The target is enamine/imine deaminase, and the binder is a minibinder of 93 residues.

Target sequence: MPVSRIKPVHSDDAPKAIGPYSQAVSAGDFTFVSGQIGMDPRTGNIVEGGIREQTAQVLNNLRAILVTAGLSTKDVVKAEVYLSDMNDFAVMNEVYAASFSGDTKPARAAVQVARLPRDVLVEISCIAYRGK

Starting binder sequence: DKNKAAHASKKKLKGIPLDKALDKVKDAIKEELKKRGVDVDDSDLSKLDKQDFGKTAFEVEIEIEDGDDTVTVFTFVYNIKGKANVTIFIRRN

A model of the two together, with the target as the first chain:
């Protein structure tokens, strides 16, 4: 295999990576997308509103990265959902379902955590698969 | 050819009244495709006619043939306080 078996992915339409990480990394047929929070990539601010608005922005950020990689939400095989408050699960799930409405849903875990970056309500990471 | 994804158009429509959302989304898609030399009509975008803009959110992918190429239109719509907020990505495959 060539030296660049691990390839970074960068989209100007998702929040910039501001630390020791990439927005996503492709390794073979898999693309591992860093956890996205409800940050508007244009302003660098967390979107106004609650769980519904933040989940929508998270999904837009994931989509921007996937599309840049030549993929879409249809290629996602695993999603990890982190909530600051599990009481937000139902509303998060309503918005989440719009991106993953196909016959085969991604594998998923959804958990409550003690604290999220920037004190956001939700963070989602995912793994996509390029295969057939 | 992966550099073609770097040419993807992104268009946002914010706070669109739901009763105008379908027409405004279609117009935005037609405008963005025309910038890329792709002319479409309403029948090419008919998947949008089936969507309920009153739902919390939906996502639609539409593939359009352009000669030997395919162009994919990704539309994500979410409803905030009775207004549609739309993100459109266009990628030539």
């Amino acid at each position: 295999m060539p030296v660049s078996r691990i390839k970074p992915v960068h989209s100007d339409d998702a929040p910039k990576a501001i630390g020791p990480y990439s927005q996503a990394v492709s390794a073979g047929d898999f693309t591992f997308v860093s956890g996205q929070i409800g940050m508007d990539p244009r302003t660098g601010n967390i979107v106004e509103g609650g769980i519904r608005e933040q989940t929508a922005q998270v999904l837009n950020n994931l989509r921007a990265i996937l599309v840049t990689a030549g993929l879409s939400t249809k290629d996602v095989v695993k999603a990890e959902v982190y909530l600051s408050d599990m009481n937000d699960f139902a509303v998060m799930n309503e918005v989440y379902a719009a991106s993953f409405s196909g016959d085969t849903k991604p594998a998923r875990a959804a958990v409550q955590v003690a604290r999220l970056p920037r004190d956001v309500l939700v963070e989602i990471s995912c793994i996509a698969y390029r295969g057939k | 050819d992966k550099n073609k994804a770097a040419h993807a158009s992104k268009k946002k429509l914010k706070g669109i009244p739901l009763d105008k959302a379908l027409d405004k989304v279609k117009d935005a898609i037609k405008e963005e495709l025309k910038k890329r030399g792709v002319d479409v009509d309403d029948s090419d975008l008919s998947k949008l006619d089936k969507q309920d803009f009153g739902k919390t959110a939906f996502e639609v992918e539409i593939e359009i043939e352009d000669g030997d190429d395919t162009v994919t239109v990704f539309t994500f719509v979410y409803n905030i306080k009775g207004k549609a907020n739309v993100t459109i990505f266009i990628r030539r495959n």

Every structure and every effect on binding described here was computed by a model; none was measured in an experiment.

The first mutant carried two loop mutations, A8P and T56S. In the starting design, A8 had no steady contact with the target, while T56 packed against target residues E94 and V95. The pair brought a predicted gain and became the new parent. P8 now rested on target V67, and S56 formed hydrogen bonds to target R52 and E94. Serine is smaller than threonine but keeps the hydroxyl, which probably suited these charged neighbors. The two mutations arrived together, so neither can claim the gain.

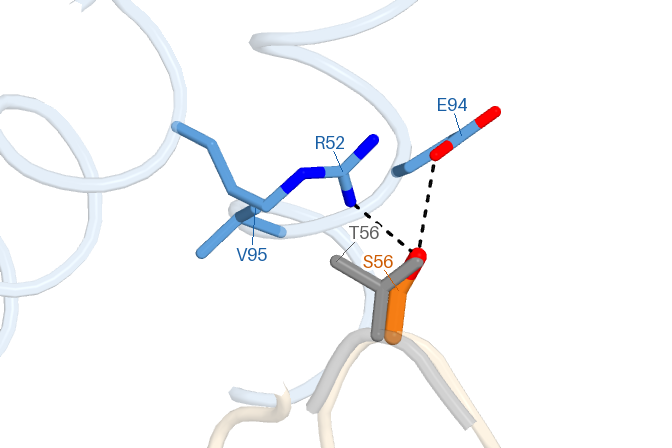
T56S with target residues R52, E94 and V95; the old side chain is gray, the new one orange and the target blue. Throughout, dashed lines are the polar contacts of just the one model drawn; a bond that most other predictions lack is treated as absent in the text.

The next mutant combined P8V, in the loop, with F74Y, in strand 3. In the parent, P8 lay against target V67, and F74 packed on target V67 and S72. The modelled interface deteriorated sharply, and the parent stayed. Oddly, V8 and Y74 kept those same contacts, and R91 even gained a hydrogen bond to the backbone of target T68. The losses lay elsewhere: S56 gave up its hydrogen bonds to R52 and E94, and A57 its contact with V95. One possible reason is that tyrosine's added hydroxyl sat poorly beside the nonpolar V67, but P8V may have contributed.

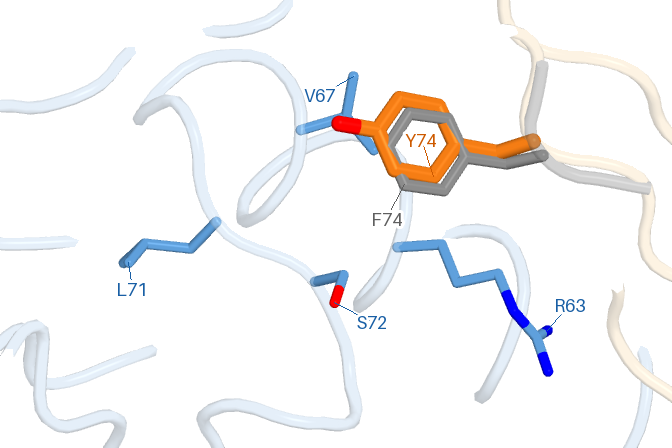
F74Y with target residues R63, V67, L71 and S72.

Three mutations came next: K10I in strand 1, S56V in the loop and V71I in strand 3. K10 packed on target D13 and hydrogen-bonded to its backbone, S56 hydrogen-bonded to target R52 and E94, and V71 made no steady contact. This mutant underperformed the parent in silico, by a clear margin, and was dropped. I10 still touched D13, and V56 packed on E94 and V95, but the hydrogen bonds at both positions were gone. E59 also lost its contacts with target S99, and E61 its hydrogen bond to S72. Isoleucine and valine have no polar side-chain group to replace the lost bonds, which may explain the drop.

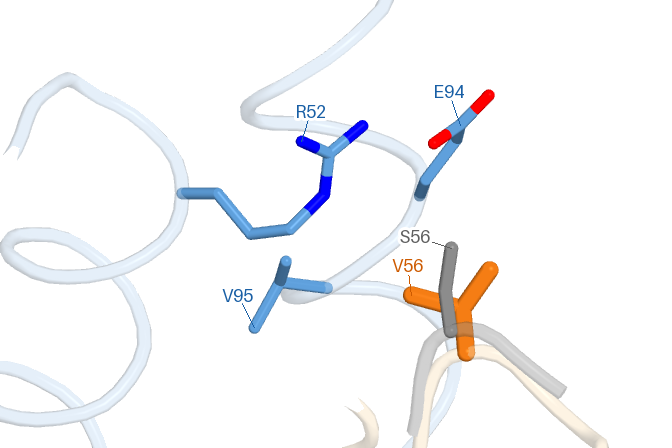
S56V with target residues R52, E94 and V95.

S56K and F74Y were then tried together on the same parent, where S56 bonded to target R52 and E94 and F74 packed on V67 and S72. The combination was predicted to be severely damaging. K56 ended up close to R52, and two positive charges repel, a likely part of the problem. Y74 kept V67 but lost S72, while E59 no longer packed on S99 and E61 lost its contacts with S72 and K74. The parent remained unchanged.

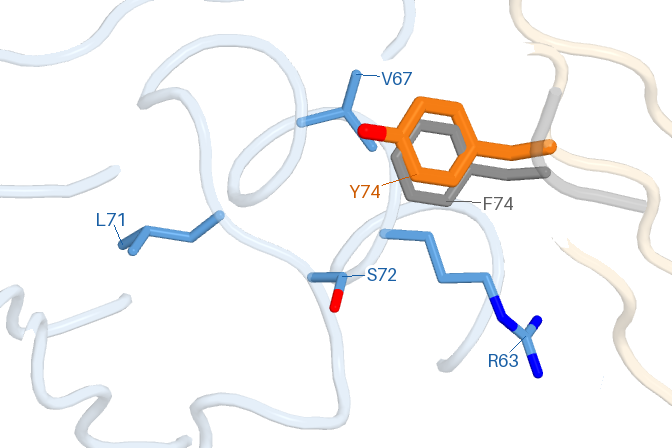
F74Y with target residues R63, V67, L71 and S72, in the mutant that also carried S56K.

R91N tested strand 4 alone. R91 packed on target V67 and G70 and hydrogen-bonded to the backbone of V67 and L71. The result was a large predicted loss, with no reliable placement of the mutant on the target, so no new contacts can be described. Asparagine is much shorter than arginine and uncharged, and probably could not cover the same ground. R91 stayed.

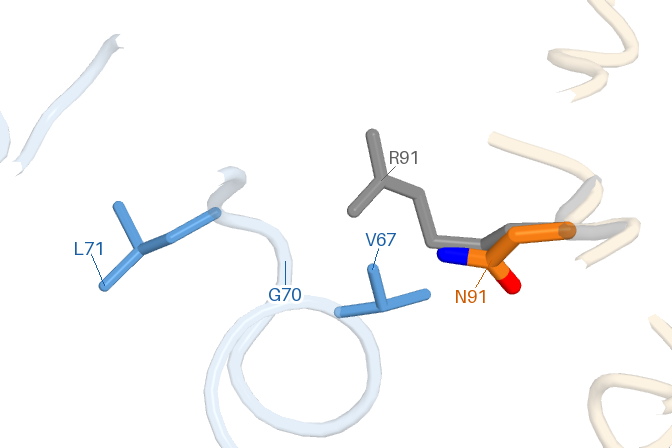
R91N, laid onto the earlier design's pose, with target residues V67, G70 and L71.

A57S was a very small change in strand 2, adding a single hydroxyl where A57 packed against target V95. Small as it was, the mutant fell far behind the parent in silico, and the model could not settle how it would bind. A polar group facing a nonpolar valine is a plausible cause. A57 was kept.

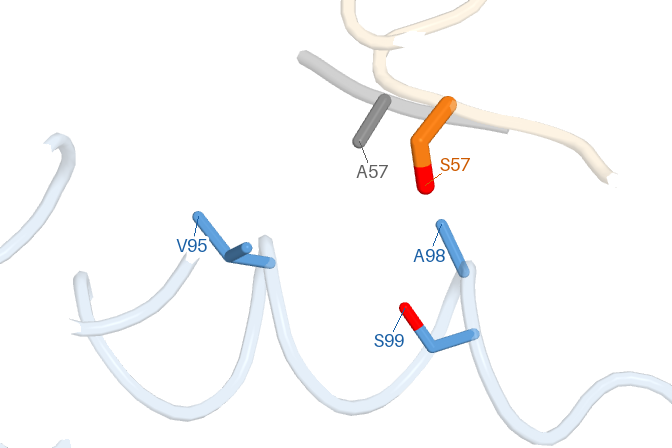
A57S with target residues V95, A98 and S99.

E61K reversed a charge in strand 2. In the parent, E61 hydrogen-bonded to target S72, packed on target K74 and formed a salt bridge with it. The mutation was predicted to be highly damaging, and the binding pose became uncertain. Lysine would put a positive charge near K74, replacing attraction with repulsion, which fits the loss. The parent kept E61.

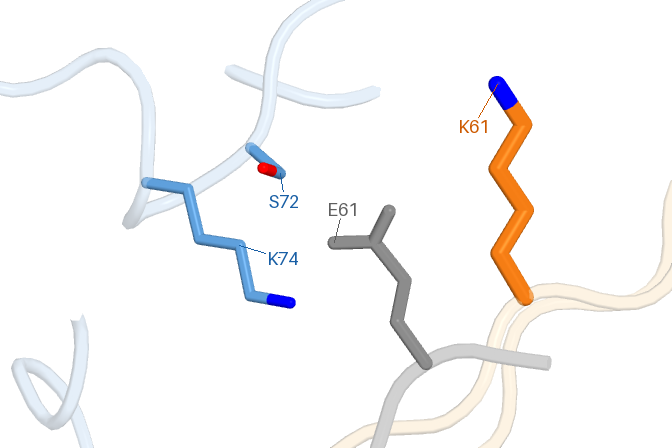
E61K with target residues S72 and K74.

The following mutant joined Y78W and I80F, both in strand 3, with F89R in strand 4. Y78 packed on target A56, I80 on R52 and E53, and F89 on D13, R63 and A64. The modelled interface collapsed, leaving no dependable pose. An arginine at 89 would bring positive charge near R63, a possible contributor, but three simultaneous mutations leave the individual effects unknown. None was carried forward.

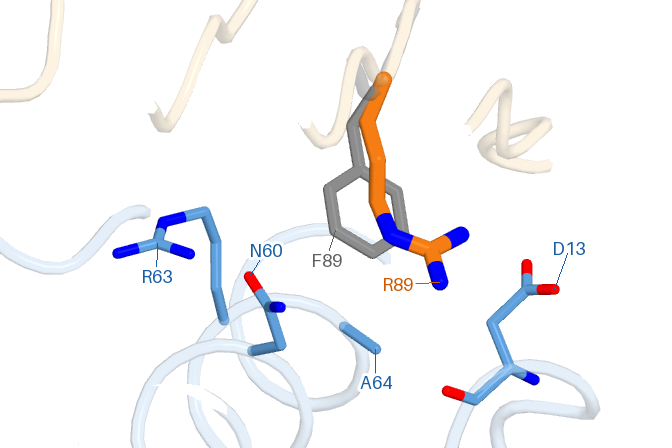
F89R, laid onto the earlier design's pose, with target residues D13, N60, R63 and A64.

E59S changed one strand 2 residue. E59 formed a salt bridge with target R63, hydrogen-bonded to T73 and S99, and packed on S99. The mutant suffered a large predicted loss and was rejected. S59 made only a hydrogen bond to the backbone of target A98. Elsewhere, S56 lost its bond to R52, A57 its contact with V95, and F89 its contact with D13. Serine carries no charge to pair with R63, the likeliest reason for the decline.

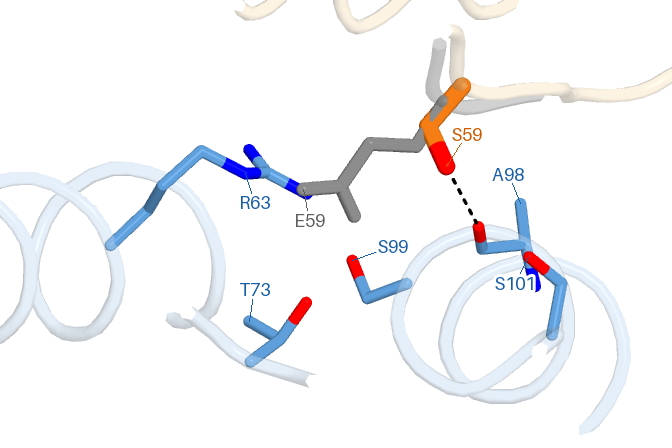
E59S with target residues R63, T73, A98, S99 and S101.

F89L examined strand 4 on its own. F89 packed on target D13, R63 and A64. Replacing it was predicted to be strongly unfavorable, again without a trustworthy pose. Leucine is also nonpolar, so greasiness alone was apparently not enough; its smaller size and lack of an aromatic ring probably mattered. F89 remained.

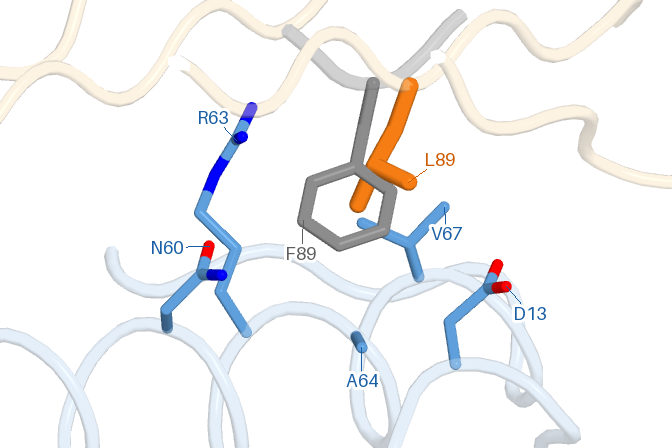
F89L with target residues D13, N60, R63, A64 and V67.

I80S replaced a nonpolar strand 3 residue that packed on target R52 and E53. This mutation was predicted to be advantageous, and the mutant became the parent. S80 hydrogen-bonded to E53, and neighboring Y78 now packed on E53 as well. A small polar side chain probably suits this charged patch better than isoleucine.

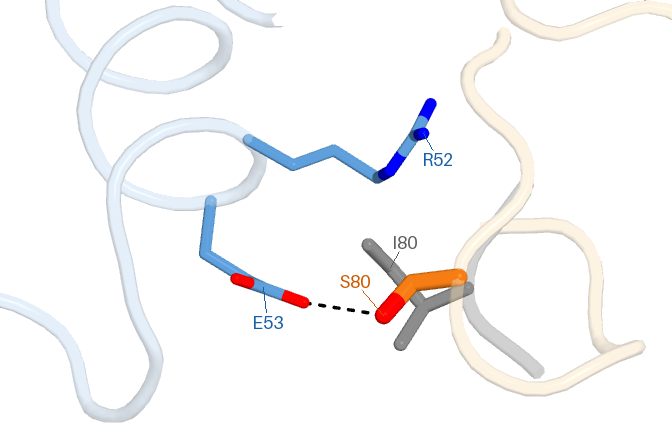
I80S with target residues R52 and E53.

Y78L was made on this new parent, in which Y78 packed on target E53 and A56. In silico it was tolerated, performing about as well as the parent, which was therefore left as it was. L78 touched R52, E53, A56 and V95, and the backbones of S56 and N79 gained hydrogen bonds to R52. Against that, E61 lost its salt bridge with K74. These gains and losses may have roughly balanced.

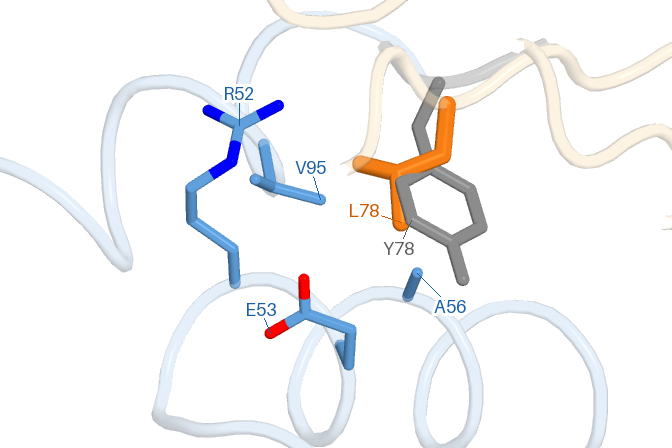
Y78L with target residues R52, E53, A56 and V95.

The same Y78L was then combined with A6G, in a loop, and T75V, in strand 3. Neither A6 nor T75 had a steady target contact, and Y78 again started out on E53 and A56. The triple mutant outperformed the parent in silico and replaced it. G6 and V75 still made no steady contact, while L78 and the backbones of S56 and N79 made the same contacts as in the single mutant. The E61 salt bridge with K74 was again missing, as was the S56 bond to E94. Since Y78L alone had been neutral, the improvement seems to have needed A6G, T75V or both, but the contacts do not show why.

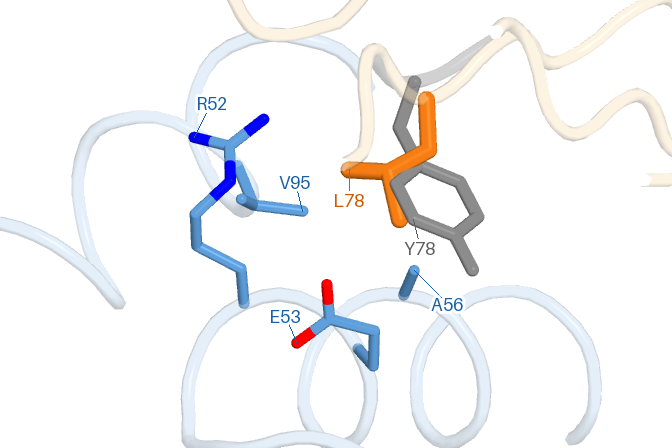
Y78L with target residues R52, E53, A56 and V95, in the mutant that also carried A6G and T75V.

A57K returned to the strand 2 alanine that packed on target V95. The mutant showed a large predicted loss and no well-defined pose, so the parent stood. Lysine is long and charged, a probable mismatch for a spot beside a nonpolar valine.

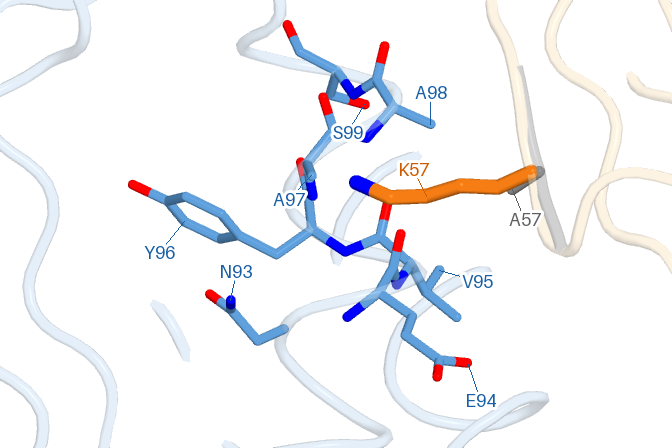
A57K, laid onto the earlier design's pose, with target residues from N93 to S99.

E59R and L78F were paired next. E59 still held its salt bridge with target R63 and its contacts with T73 and S99, and L78 packed on R52, E53, A56 and V95. The modelled interface again deteriorated badly, with no convincing arrangement, and the parent was retained. Arginine at 59 would face R63 with like charge, a likely liability; the share due to L78F is unknown.

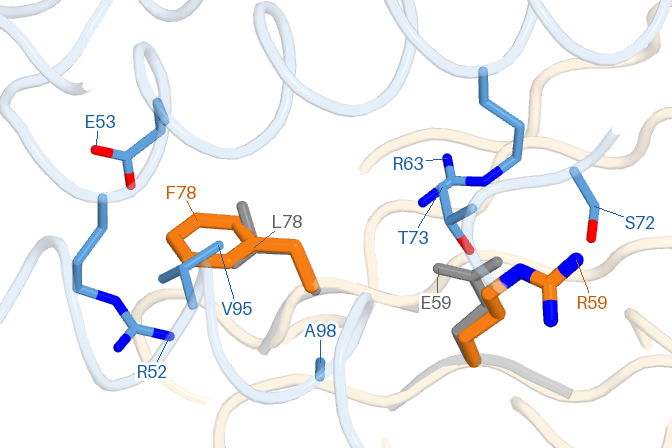
E59R and L78F, laid onto the earlier design's pose, with target residues R52, E53, R63, S72, T73, V95 and A98.

Another mutant carried A57K, F74Y and F76M. A57 packed on target V95, F74 on V67 and S72, and F76 on A56, L59 and R63. It was predicted to bind far worse than the parent, in no clear pose, and was discarded. A57K alone had already been as harmful to this parent, so its charge could account for the result, and little can be learned about the two phenylalanines.

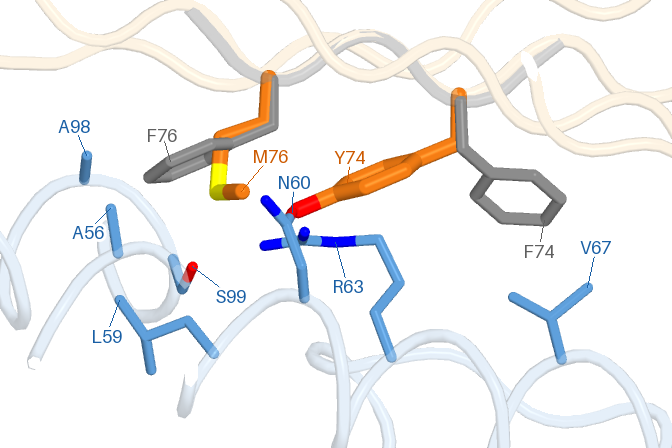
F76M and F74Y, laid onto the earlier design's pose, with target residues A56, L59, N60, R63, V67, A98 and S99.

S56Y, A57I and E61D were also tested together. S56 hydrogen-bonded to target R52 through both side chain and backbone, A57 packed on V95, and E61 bonded to S72 and packed on K74. The mutant underperformed the parent by a wide margin, and its placement was unresolved. Tyrosine and isoleucine are both bulkier than the residues they replaced, so crowding is possible, but the three effects cannot be separated.

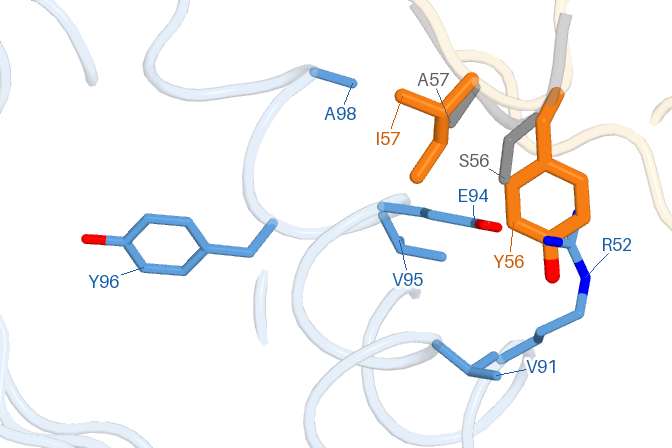
S56Y and A57I, laid onto the earlier design's pose, with target residues R52, V91, E94, V95, Y96 and A98.

The best design overall was therefore the parent carrying A6G, A8P, T56S, T75V, Y78L and I80S, with a large predicted gain over the starting binder.

Final binder sequence: DKNKAGHPSKKKLKGIPLDKALDKVKDAIKEELKKRGVDVDDSDLSKLDKQDFGKSAFEVEIEIEDGDDTVTVFVFVLNSKGKANVTIFIRRN

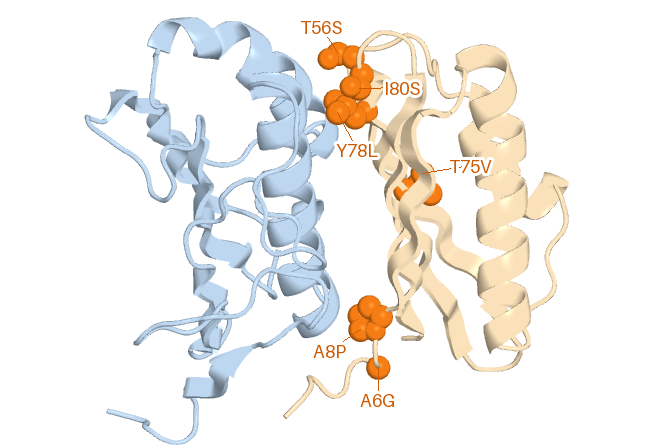
The whole final complex, with the target pale blue, the binder pale orange and the side chains that differ from the start shown as orange spheres.

For this target, the predictions favor a binder that matches charge with charge and keeps its nonpolar contacts snug. Acidic side chains belong at 59 and 61, facing target R63 and K74: E59S and E61K each failed alone, while E59R and E61D failed only in company. R91 should stay, since asparagine could not replace it. Position 89 wants phenylalanine; even leucine was a large predicted loss.

Position 57 wants alanine. Serine and lysine each failed there alone, and isoleucine failed within a triple mutant, so both polarity and bulk look risky beside V95. Near target R52 and E53, a small polar residue at 80 was favored, and leucine at 78 was at least tolerated. Serine at 56 was part of a gain, whereas valine, lysine and tyrosine there all appeared in losing combinations.

Other advice is more tentative. Phenylalanine at 74 and 76, lysine at 10 and proline at 8 look worth keeping, but their replacements were tested only alongside other mutations. Above all, avoid placing positive charge against R52, R63 or K74, and avoid giving up a hydrogen bond or salt bridge without something to replace it.